# Substitutions in a nanobody designed against a polyketide cyclase

The target is a polyketide cyclase from Flavobacteriaceae.

Target sequence: MKTLAKIALFFLPLIGLAQNPDKTFEVSILLETSPENAWNAITDFSNFNTWDTNVVAVKCPEDVRNNQICQMISNTGDIIEVELVERIENQSYTIRYKLSSGNFYVKRSLDNKDQLRFTETAWFTGISKKTFEKYKGDNYASLMKNRIQSFKSYLEKDFGK

Starting nanobody sequence: QVQLQESGGGLVQAGDSLRLSCTTSGSTFSIYAVGWFRQAPGEEREFGASIFNDDLTFYADSVKGRFTISRDNAKNTVYLQMNSLKAEDTAVYYCAAIDKRSTDAFRRKKYWGQGTQVTVSS

Here is the predicted structure of the unmutated complex.
Amino acid sequence: MKTLAKIALFFLPLIGLAQNPDKTFEVSILLETSPENAWNAITDFSNFNTWDTNVVAVKCPEDVRNNQICQMISNTGDIIEVELVERIENQSYTIRYKLSSGNFYVKRSLDNKDQLRFTETAWFTGISKKTFEKYKGDNYASLMKNRIQSFKSYLEKDFGK
Amino acid sequence: QVQLQESGGGLVQAGDSLRLSCTTSGSTFSIYAVGWFRQAPGEEREFGASIFNDDLTFYADSVKGRFTISRDNAKNTVYLQMNSLKAEDTAVYYCAAIDKRSTDAFRRKKYWGQGTQVTVSS
Repeated sequence: MKTLAKIALFFLPLIGLAQNPDKTFEVSILLETSPENAWNAITDFSNFNTWDTNVVAVKCPEDVRNNQICQMISNTGDIIEVELVERIENQSYTIRYKLSSGNFYVKRSLDNKDQLRFTETAWFTGISKKTFEKYKGDNYASLMKNRIQSFKSYLEKDFGK
Repeated sequence: QVQLQESGGGLVQAGDSLRLSCTTSGSTFSIYAVGWFRQAPGEEREFGASIFNDDLTFYADSVKGRFTISRDNAKNTVYLQMNSLKAEDTAVYYCAAIDKRSTDAFRRKKYWGQGTQVTVSS
């Protein structure tokens, strides 16, 4: 049971994220705040515009839950429906952007094993990597890294006041 | 396929009110949302307000509390009521419509009006 239990724990997180590596992006950052503050900040959808420069506004139903849709307005004037497809309190949530031939997912997760780690994982299905790059550019991993650094800066400045 | 026509712009004094109209024509059943954007000289176009076909509304912080977006579906018209106007509100105002036949989050099709000038003098 010792070896099988450890393998099962590792497989559960990895199975949830088992996507084509060429179609998956992942970035992580250490946060210097409480797990509660971090969770409250990454689930405060109506205030995402304070740290994500691509967001003008987000509006969600009251008490947004699994399979409910928020509406996001981007900085280019796009109005985008975003579905909450999974939420595990104080651990993670996943949002889905519907595509005509596939999906784009973003998962945000917290892990407080030794230090508080925030991880953002994004992946797409049903389109080619070339099609993804046509719309999101060929440097999406760098854009994700910049986004989570902006979040860290926001969280540690504004929530630490 | 979708045409938008703004109207209601003009020259006003600071503190005045003005109502802009955006009338849509053509394949209007395909419209998912209508938004108002503005562009001052030498600046990038910025979001002001939007209304969805389910009447949800959103506002930029710079206009929240002063501007109100509304819709009259019978007239295919979206209104922007602008109150307590300031010199900083001087811009060309554009309406834009989002085509709901595009269900792809990466490539939403938008239609733009030609714009209407709003000038607020002190």

None of these binders has been made or assayed, and all structures and binding outcomes are computed.

1. Lys110Asp reverses a charge in CDR3 of the starting design, the initial template, which has no reliably modelled binding position. The variant is predicted to underperform the template in binding the target. It cannot be placed reliably either, so no contact explains the decline. Lys110 stays.

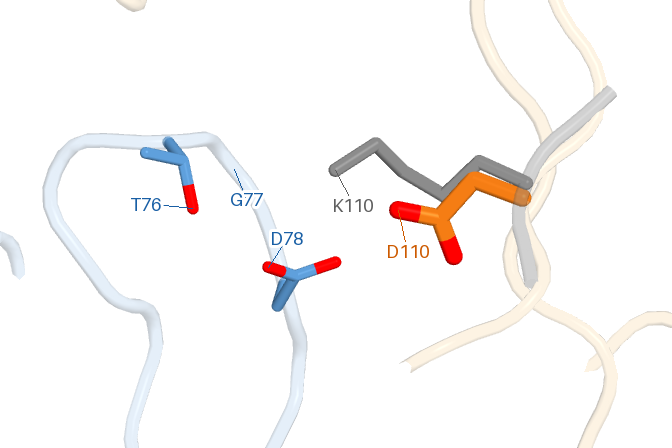
Lys110Asp with target Thr76, Gly77 and Asp78, showing the old side chain in gray, the new one in orange and target residues in blue. Throughout, dashed lines are the polar contacts of just the one model drawn; only those that persist from model to model count as bonds in the text.

2. Tyr32Leu replaces an aromatic CDR1 residue whose contacts are undefined. Predicted binding improves greatly. The nanobody now takes a defined position, with Leu32 against target Ile79, which suggests that a smaller aliphatic side chain fits this hydrophobic strand residue better than a phenol ring does. The variant becomes the template.

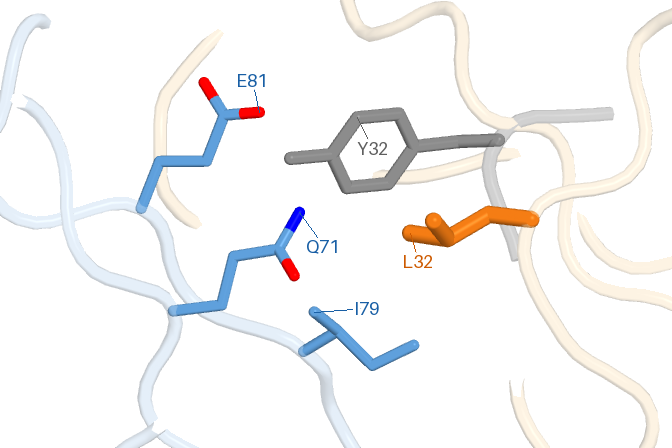
Tyr32Leu with target Gln71, Ile79 and Glu81.

3. Ala105Ser adds a hydroxyl in CDR3, where alanine touches target Tyr97 and forms main-chain hydrogen bonds with target Glu81 and Lys98. Taken on its own, the substitution appears roughly neutral for computed binding. Serine keeps those bonds and adds side-chain bonds to the same backbone, but loses the Tyr97 contact. The gains may only repay the cost of removing water from the hydroxyl. Ala105 stays.

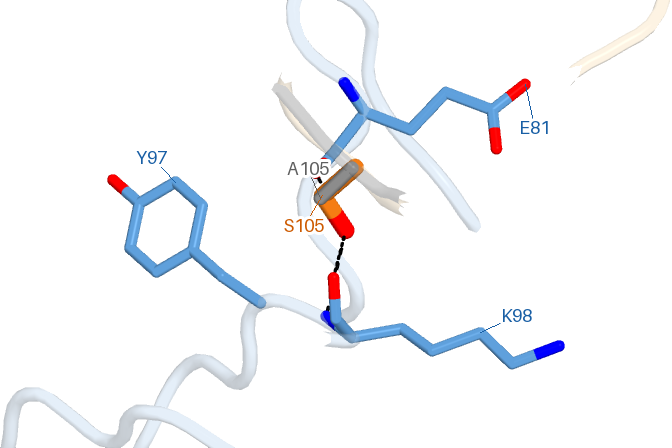
Ala105Ser with target Glu81, Tyr97 and Lys98.

4. Phe52His alters a CDR2 ring that lies against target Lys59, Ile73 and Ile79. For predicted binding, the substitution is very harmful. Histidine reaches only Ile79, and binder Asp54 loses its salt bridge to target Lys59, although new contacts form elsewhere. The smaller, more polar ring probably covers this hydrophobic patch poorly. Phe52 is retained.

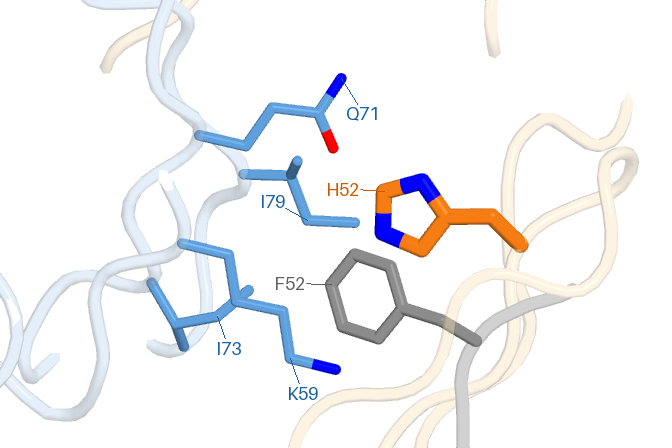
Phe52His with target Lys59, Gln71, Ile73 and Ile79.

5. Asp104Phe replaces a CDR3 residue that touches target Leu99 and Tyr135 and hydrogen-bonds to target Ser100 and Tyr135. The variant is predicted to be a much weaker binder than the template and is dropped. Phenylalanine finds no stable partner, and binder Ala105 loses its main-chain bonds as the loop's contacts rearrange. The short, polar aspartate may hold CDR3 in register with the target strands.

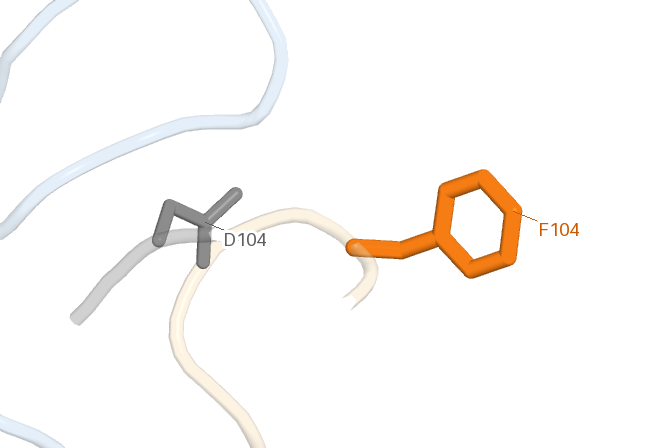
Asp104Phe, with the old binder superimposed on the new pose and no target residue near enough to draw.

6. Leu56Asp and Phe58Tyr both lie in CDR2, where Leu56 touches target Lys59 and Phe58 rests on target Ala57, Lys59 and Ile73. The binder carrying both is predicted to outperform the template. Asp56 forms a salt bridge with Lys59, while Tyr58 preserves the ring's contacts. The new charge pair is the likelier cause, although neither substitution is tested alone. Both enter the template.

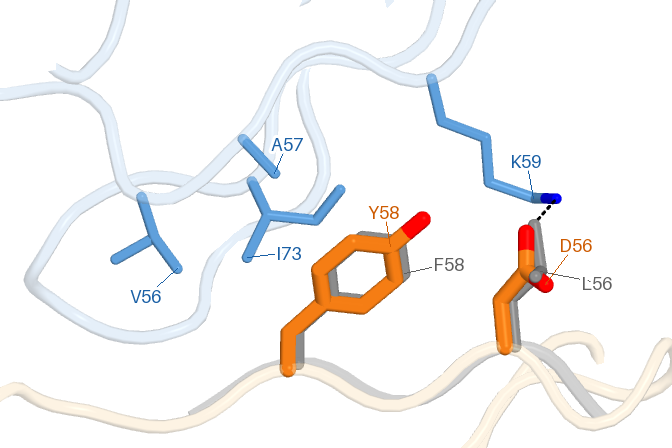
Leu56Asp and Phe58Tyr with target Val56, Ala57, Lys59 and Ile73.

7. Thr103Val exchanges a hydroxyl for a methyl group at a CDR3 position that only grazes target Leu99 and Ser100. Modelled binding remains comparable. Valine still brushes Ser100, while binder Ala105 gains contact with target Lys98 and binder Arg107 leaves target Tyr135. A similarly shaped side chain at the edge of the interface probably changes little. The template keeps Thr103.

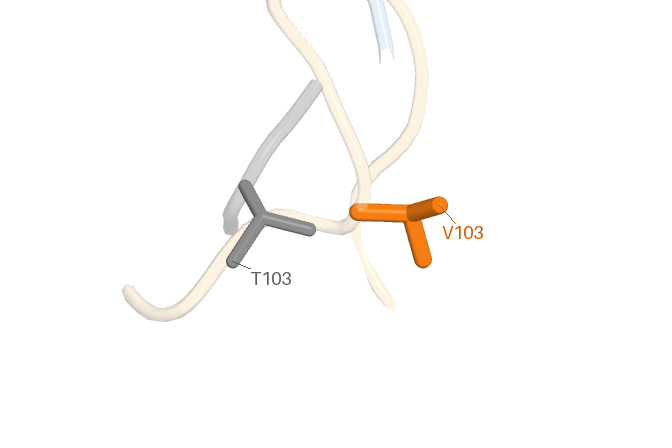
Thr103Val, with no target residue near enough to draw.

8. Lys100Arg and Asp104Glu enlarge two CDR3 residues while preserving their charges. Lys100 lightly contacts target Glu81, and Asp104 bonds to target Ser100 and Tyr135. Taken together, the substitutions appear to disfavor binding in the model and are dropped. Arg100 has no lasting contact. Glu104 keeps the Tyr135 bond and pairs with target Lys134, but the Ser100 bond and the main-chain bonds of binder Ala105 disappear. The new salt bridge seems not to offset these losses.

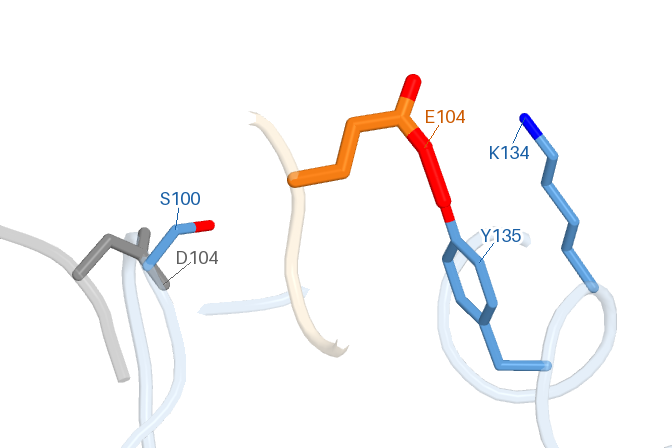
Asp104Glu with target Ser100, Lys134 and Tyr135, the old binder superimposed on the new pose.

9. Phe106Asn and Lys110Arg also alter CDR3. Phe106 sits among target Ile80, Tyr97, Leu99, Tyr135 and Lys136, and Lys110 forms a salt bridge with target Asp78. For predicted binding, the pair is harmful and is not kept. Arg110 preserves the bridge and adds a bond to the backbone of target Thr76, whereas Asn106 contacts only target Ile80 and Glu81. Removing the ring from a largely hydrophobic pocket is the more plausible cost.

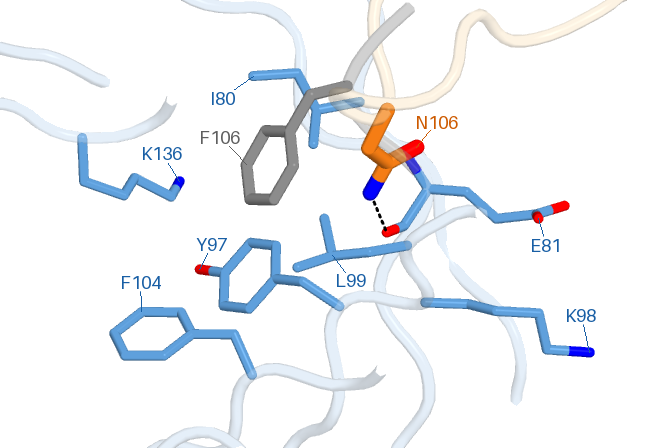
Phe106Asn with target Ile80, Glu81, Tyr97, Leu99 and neighboring residues.

10. Tyr58Asp removes the CDR2 ring lying on target Ala57, Lys59 and Ile73, and Ala105His enlarges the CDR3 residue whose backbone pairs with target Glu81 and Lys98. The variant is expected to be a far weaker binder and is discarded. It has no dependable position on the target. Lost packing and crowding near the paired backbones are both plausible causes, but cannot be separated.

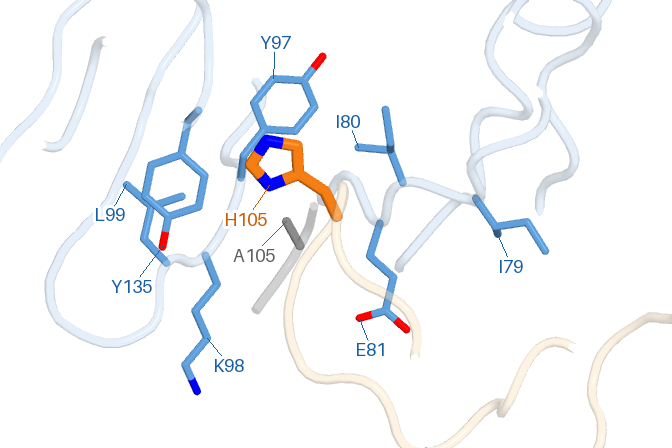
Ala105His superimposed on the earlier pose, with target residues including Glu81, Tyr97 and Lys98.

11. Asp104Glu and Arg107Gly change two CDR3 residues that touch target Tyr135, with Asp104 also contacting target Leu99 and Ser100. This binder is predicted to underperform the template, which is retained. Glu104 bonds to Ser100 through backbone atoms, Gly107 merely skims target Ile79 and Ile80, and binder Ala105 again loses its main-chain bonds. The longer acid, the flexible glycine or both may shift the loop.

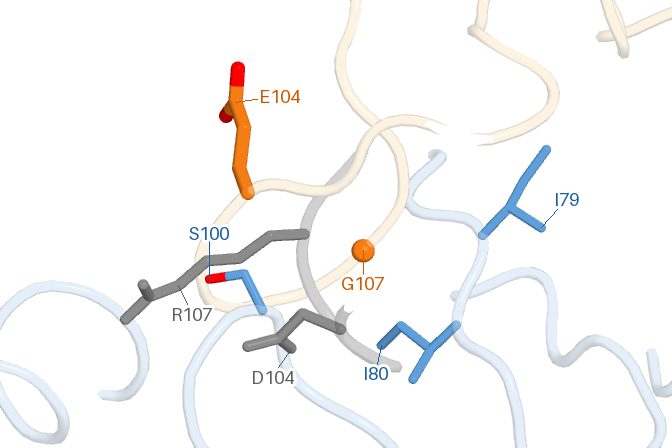
Asp104Glu and Arg107Gly with target Ile79, Ile80 and Ser100, the old binder superimposed on the new pose.

12. Phe52Tyr adds a hydroxyl to the CDR2 ring on target Lys59, Ile73 and Ile79, and Phe106Met replaces the CDR3 ring in the pocket around target Tyr97. Computed binding deteriorates sharply, and neither is kept. The variant cannot be placed with confidence, so its contacts are unknown. The hydroxyl may suit the isoleucines poorly, and flexible methionine may fill the pocket less well.

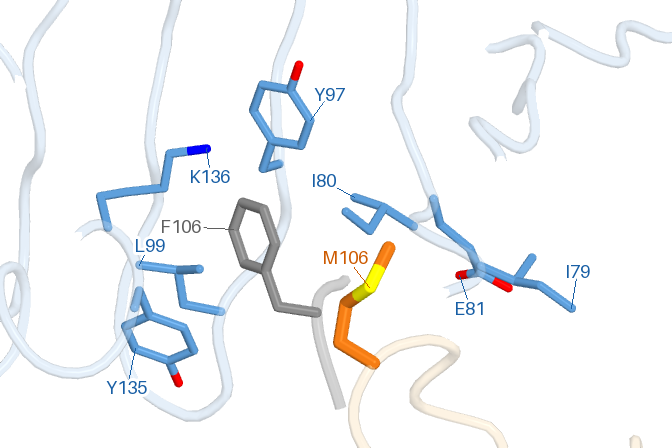
Phe106Met superimposed on the earlier pose, with target residues including Ile80, Tyr97, Leu99 and Tyr135.

13. Leu32Val shortens the CDR1 side chain on target Ile79, and Asp104Glu lengthens the CDR3 acid bonded to target Ser100 and Tyr135. Together they appear to disfavor modelled binding strongly, and both are dropped. Val32 leaves Ile79 and only grazes target Gln71, while Glu104 makes marginal contacts without the hydrogen bonds. Side-chain length probably matters at both sites, though their shares are unresolved.

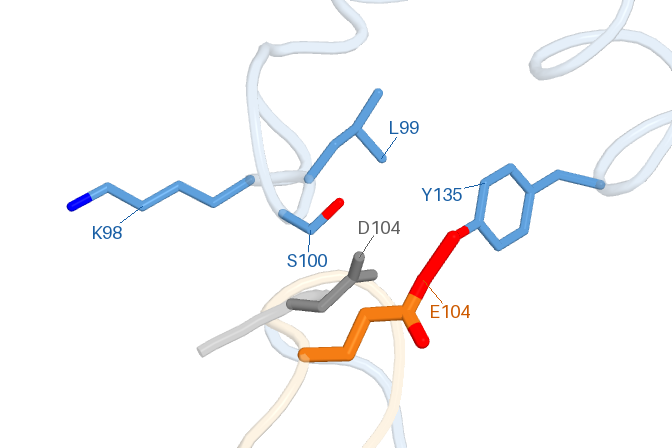
Asp104Glu with target Lys98, Leu99, Ser100 and Tyr135.

14. Asp56Gly removes a CDR2 acid paired with target Lys59, and Phe106Ile puts a branched side chain in place of the pocket-filling CDR3 ring. For expected binding, the combination is harmful, and the template stands. Gly56 has no persistent contact, while Ile106 retains target Ile80, Tyr97, Leu99 and Tyr135 but misses Lys136. The lost salt bridge and a less complete fit could each contribute.

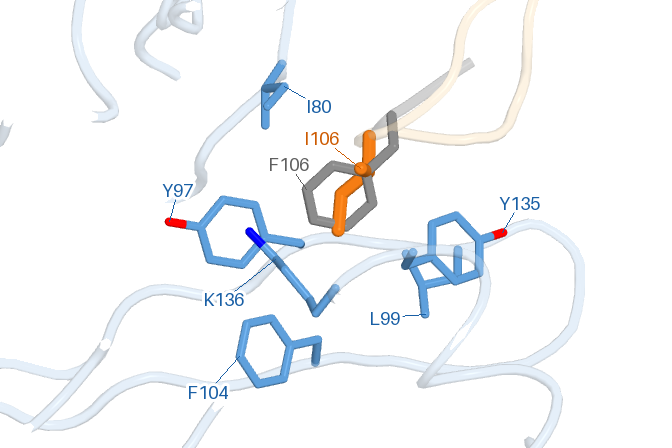
Phe106Ile with target Ile80, Tyr97, Leu99, Phe104, Tyr135 and Lys136.

15. Asp104Ser and Phe106Arg replace the CDR3 acid bonded to target Ser100 and Tyr135 and the ring in the adjoining pocket. The variant is predicted to be a much weaker binder and is set aside. Ser104 scarcely reaches Ser100. Arg106 pairs with target Glu81 but lies near the like charge of target Lys98, and binder Ala105 loses its main-chain bonds. The pocket probably does not accommodate a charged group.

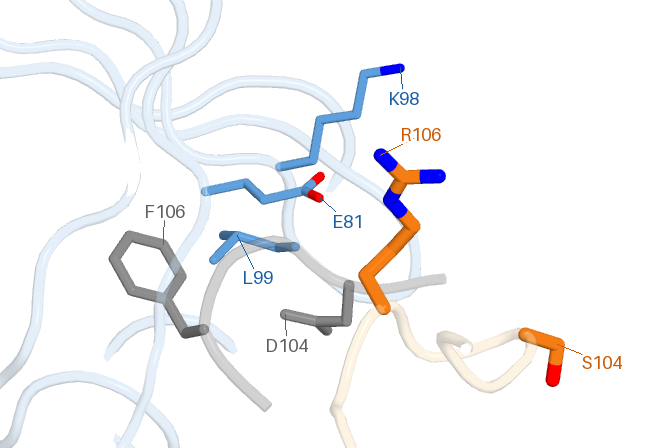
Asp104Ser and Phe106Arg with target Glu81, Lys98 and Leu99, the old binder superimposed on the new pose.

16. Ser30Arg changes a CDR1 residue with no stable target contact, and Thr103Val changes the CDR3 residue that grazes target Leu99 and Ser100. The binder carrying both is predicted to outperform the template and replaces it. Arg30 has no stable partner either, and Val103 only brushes Ser100. Binder Ser102 gains a hydrogen bond to target Glu81, while binder Arg108 loses its contacts with target Ile79. Since Thr103Val alone is about neutral in trial 7, Arg30 seems to contribute, by itself or with valine, but the contacts do not show how.

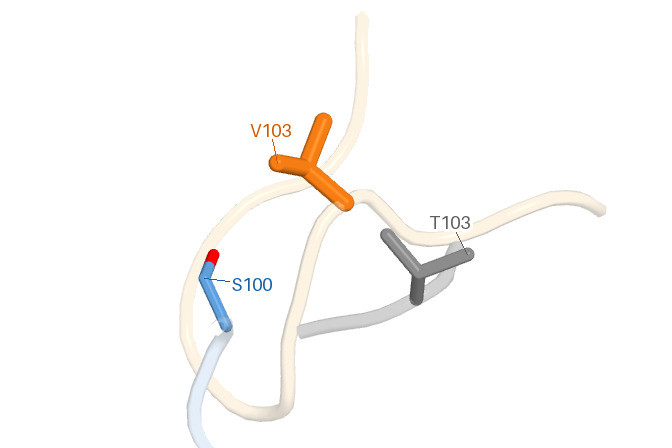
Thr103Val with target Ser100, the old binder superimposed on the new pose.

17. Phe52Tyr and Phe106Leu alter the CDR2 ring on target Lys59, Ile73 and Ile79 and the CDR3 ring in the pocket around target Tyr97. Predicted binding deteriorates greatly, no reliable complex emerges, and the template is unchanged. The similar result in trial 12 casts suspicion on the shared Tyr52, but both variants also lack Phe106, so the cause is not isolated.

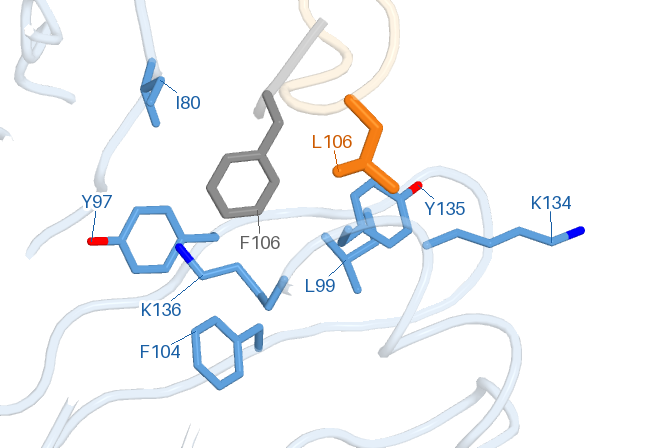
Phe106Leu superimposed on the earlier pose, with target residues including Ile80, Tyr97, Leu99 and Tyr135.

The best design comes from trial 16 and carries Ser30Arg, Tyr32Leu, Leu56Asp, Phe58Tyr and Thr103Val. It has a confidently modelled interface and is predicted to bind far better than the starting nanobody.

Final sequence: QVQLQESGGGLVQAGDSLRLSCTTSGSTFRILAVGWFRQAPGEEREFGASIFNDDDTYYADSVKGRFTISRDNAKNTVYLQMNSLKAEDTAVYYCAAIDKRSVDAFRRKKYWGQGTQVTVSS

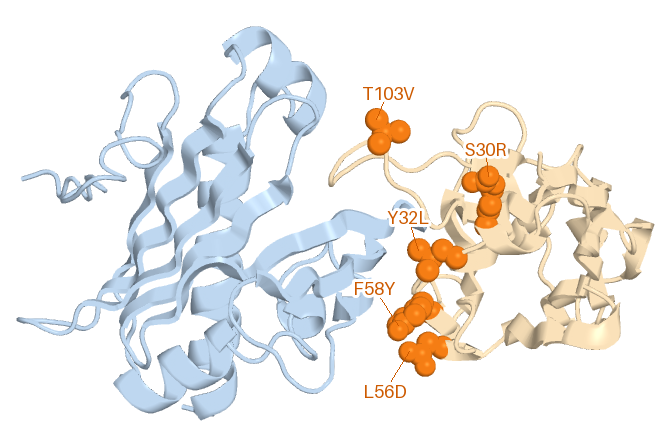
The final complex, with the target in pale blue, the binder in pale orange and side chains that differ from the start as orange spheres.

The predictions favor a binder that covers target Ile73 and Ile79 with nonpolar surface. Binder Leu32 and Ile98 meet Ile79, Phe52 spans both isoleucines, and an aromatic ring at binder position 58 meets Ile73. Complementary charges surround this patch: binder Asp54 and Asp56 pair with target Lys59, binder Arg108 with target Glu81, and binder Lys110 with target Asp78.

In CDR3, they favor a short acid at 104 to bond with target Ser100 and Tyr135, alanine or serine at 105 for backbone pairing with target Glu81 and Lys98, and phenylalanine at 106 among target Ile80, Tyr97, Leu99, Tyr135 and Lys136. The evidence for Phe106 comes entirely from paired substitutions.

Single substitutions argue against tyrosine at binder position 32, histidine at 52, phenylalanine at 104 and aspartate at 110. Paired ones add caution about even the conservative Phe52Tyr and Asp104Glu. In these models, a new salt bridge does not make up for disturbing the backbone pairing of CDR3.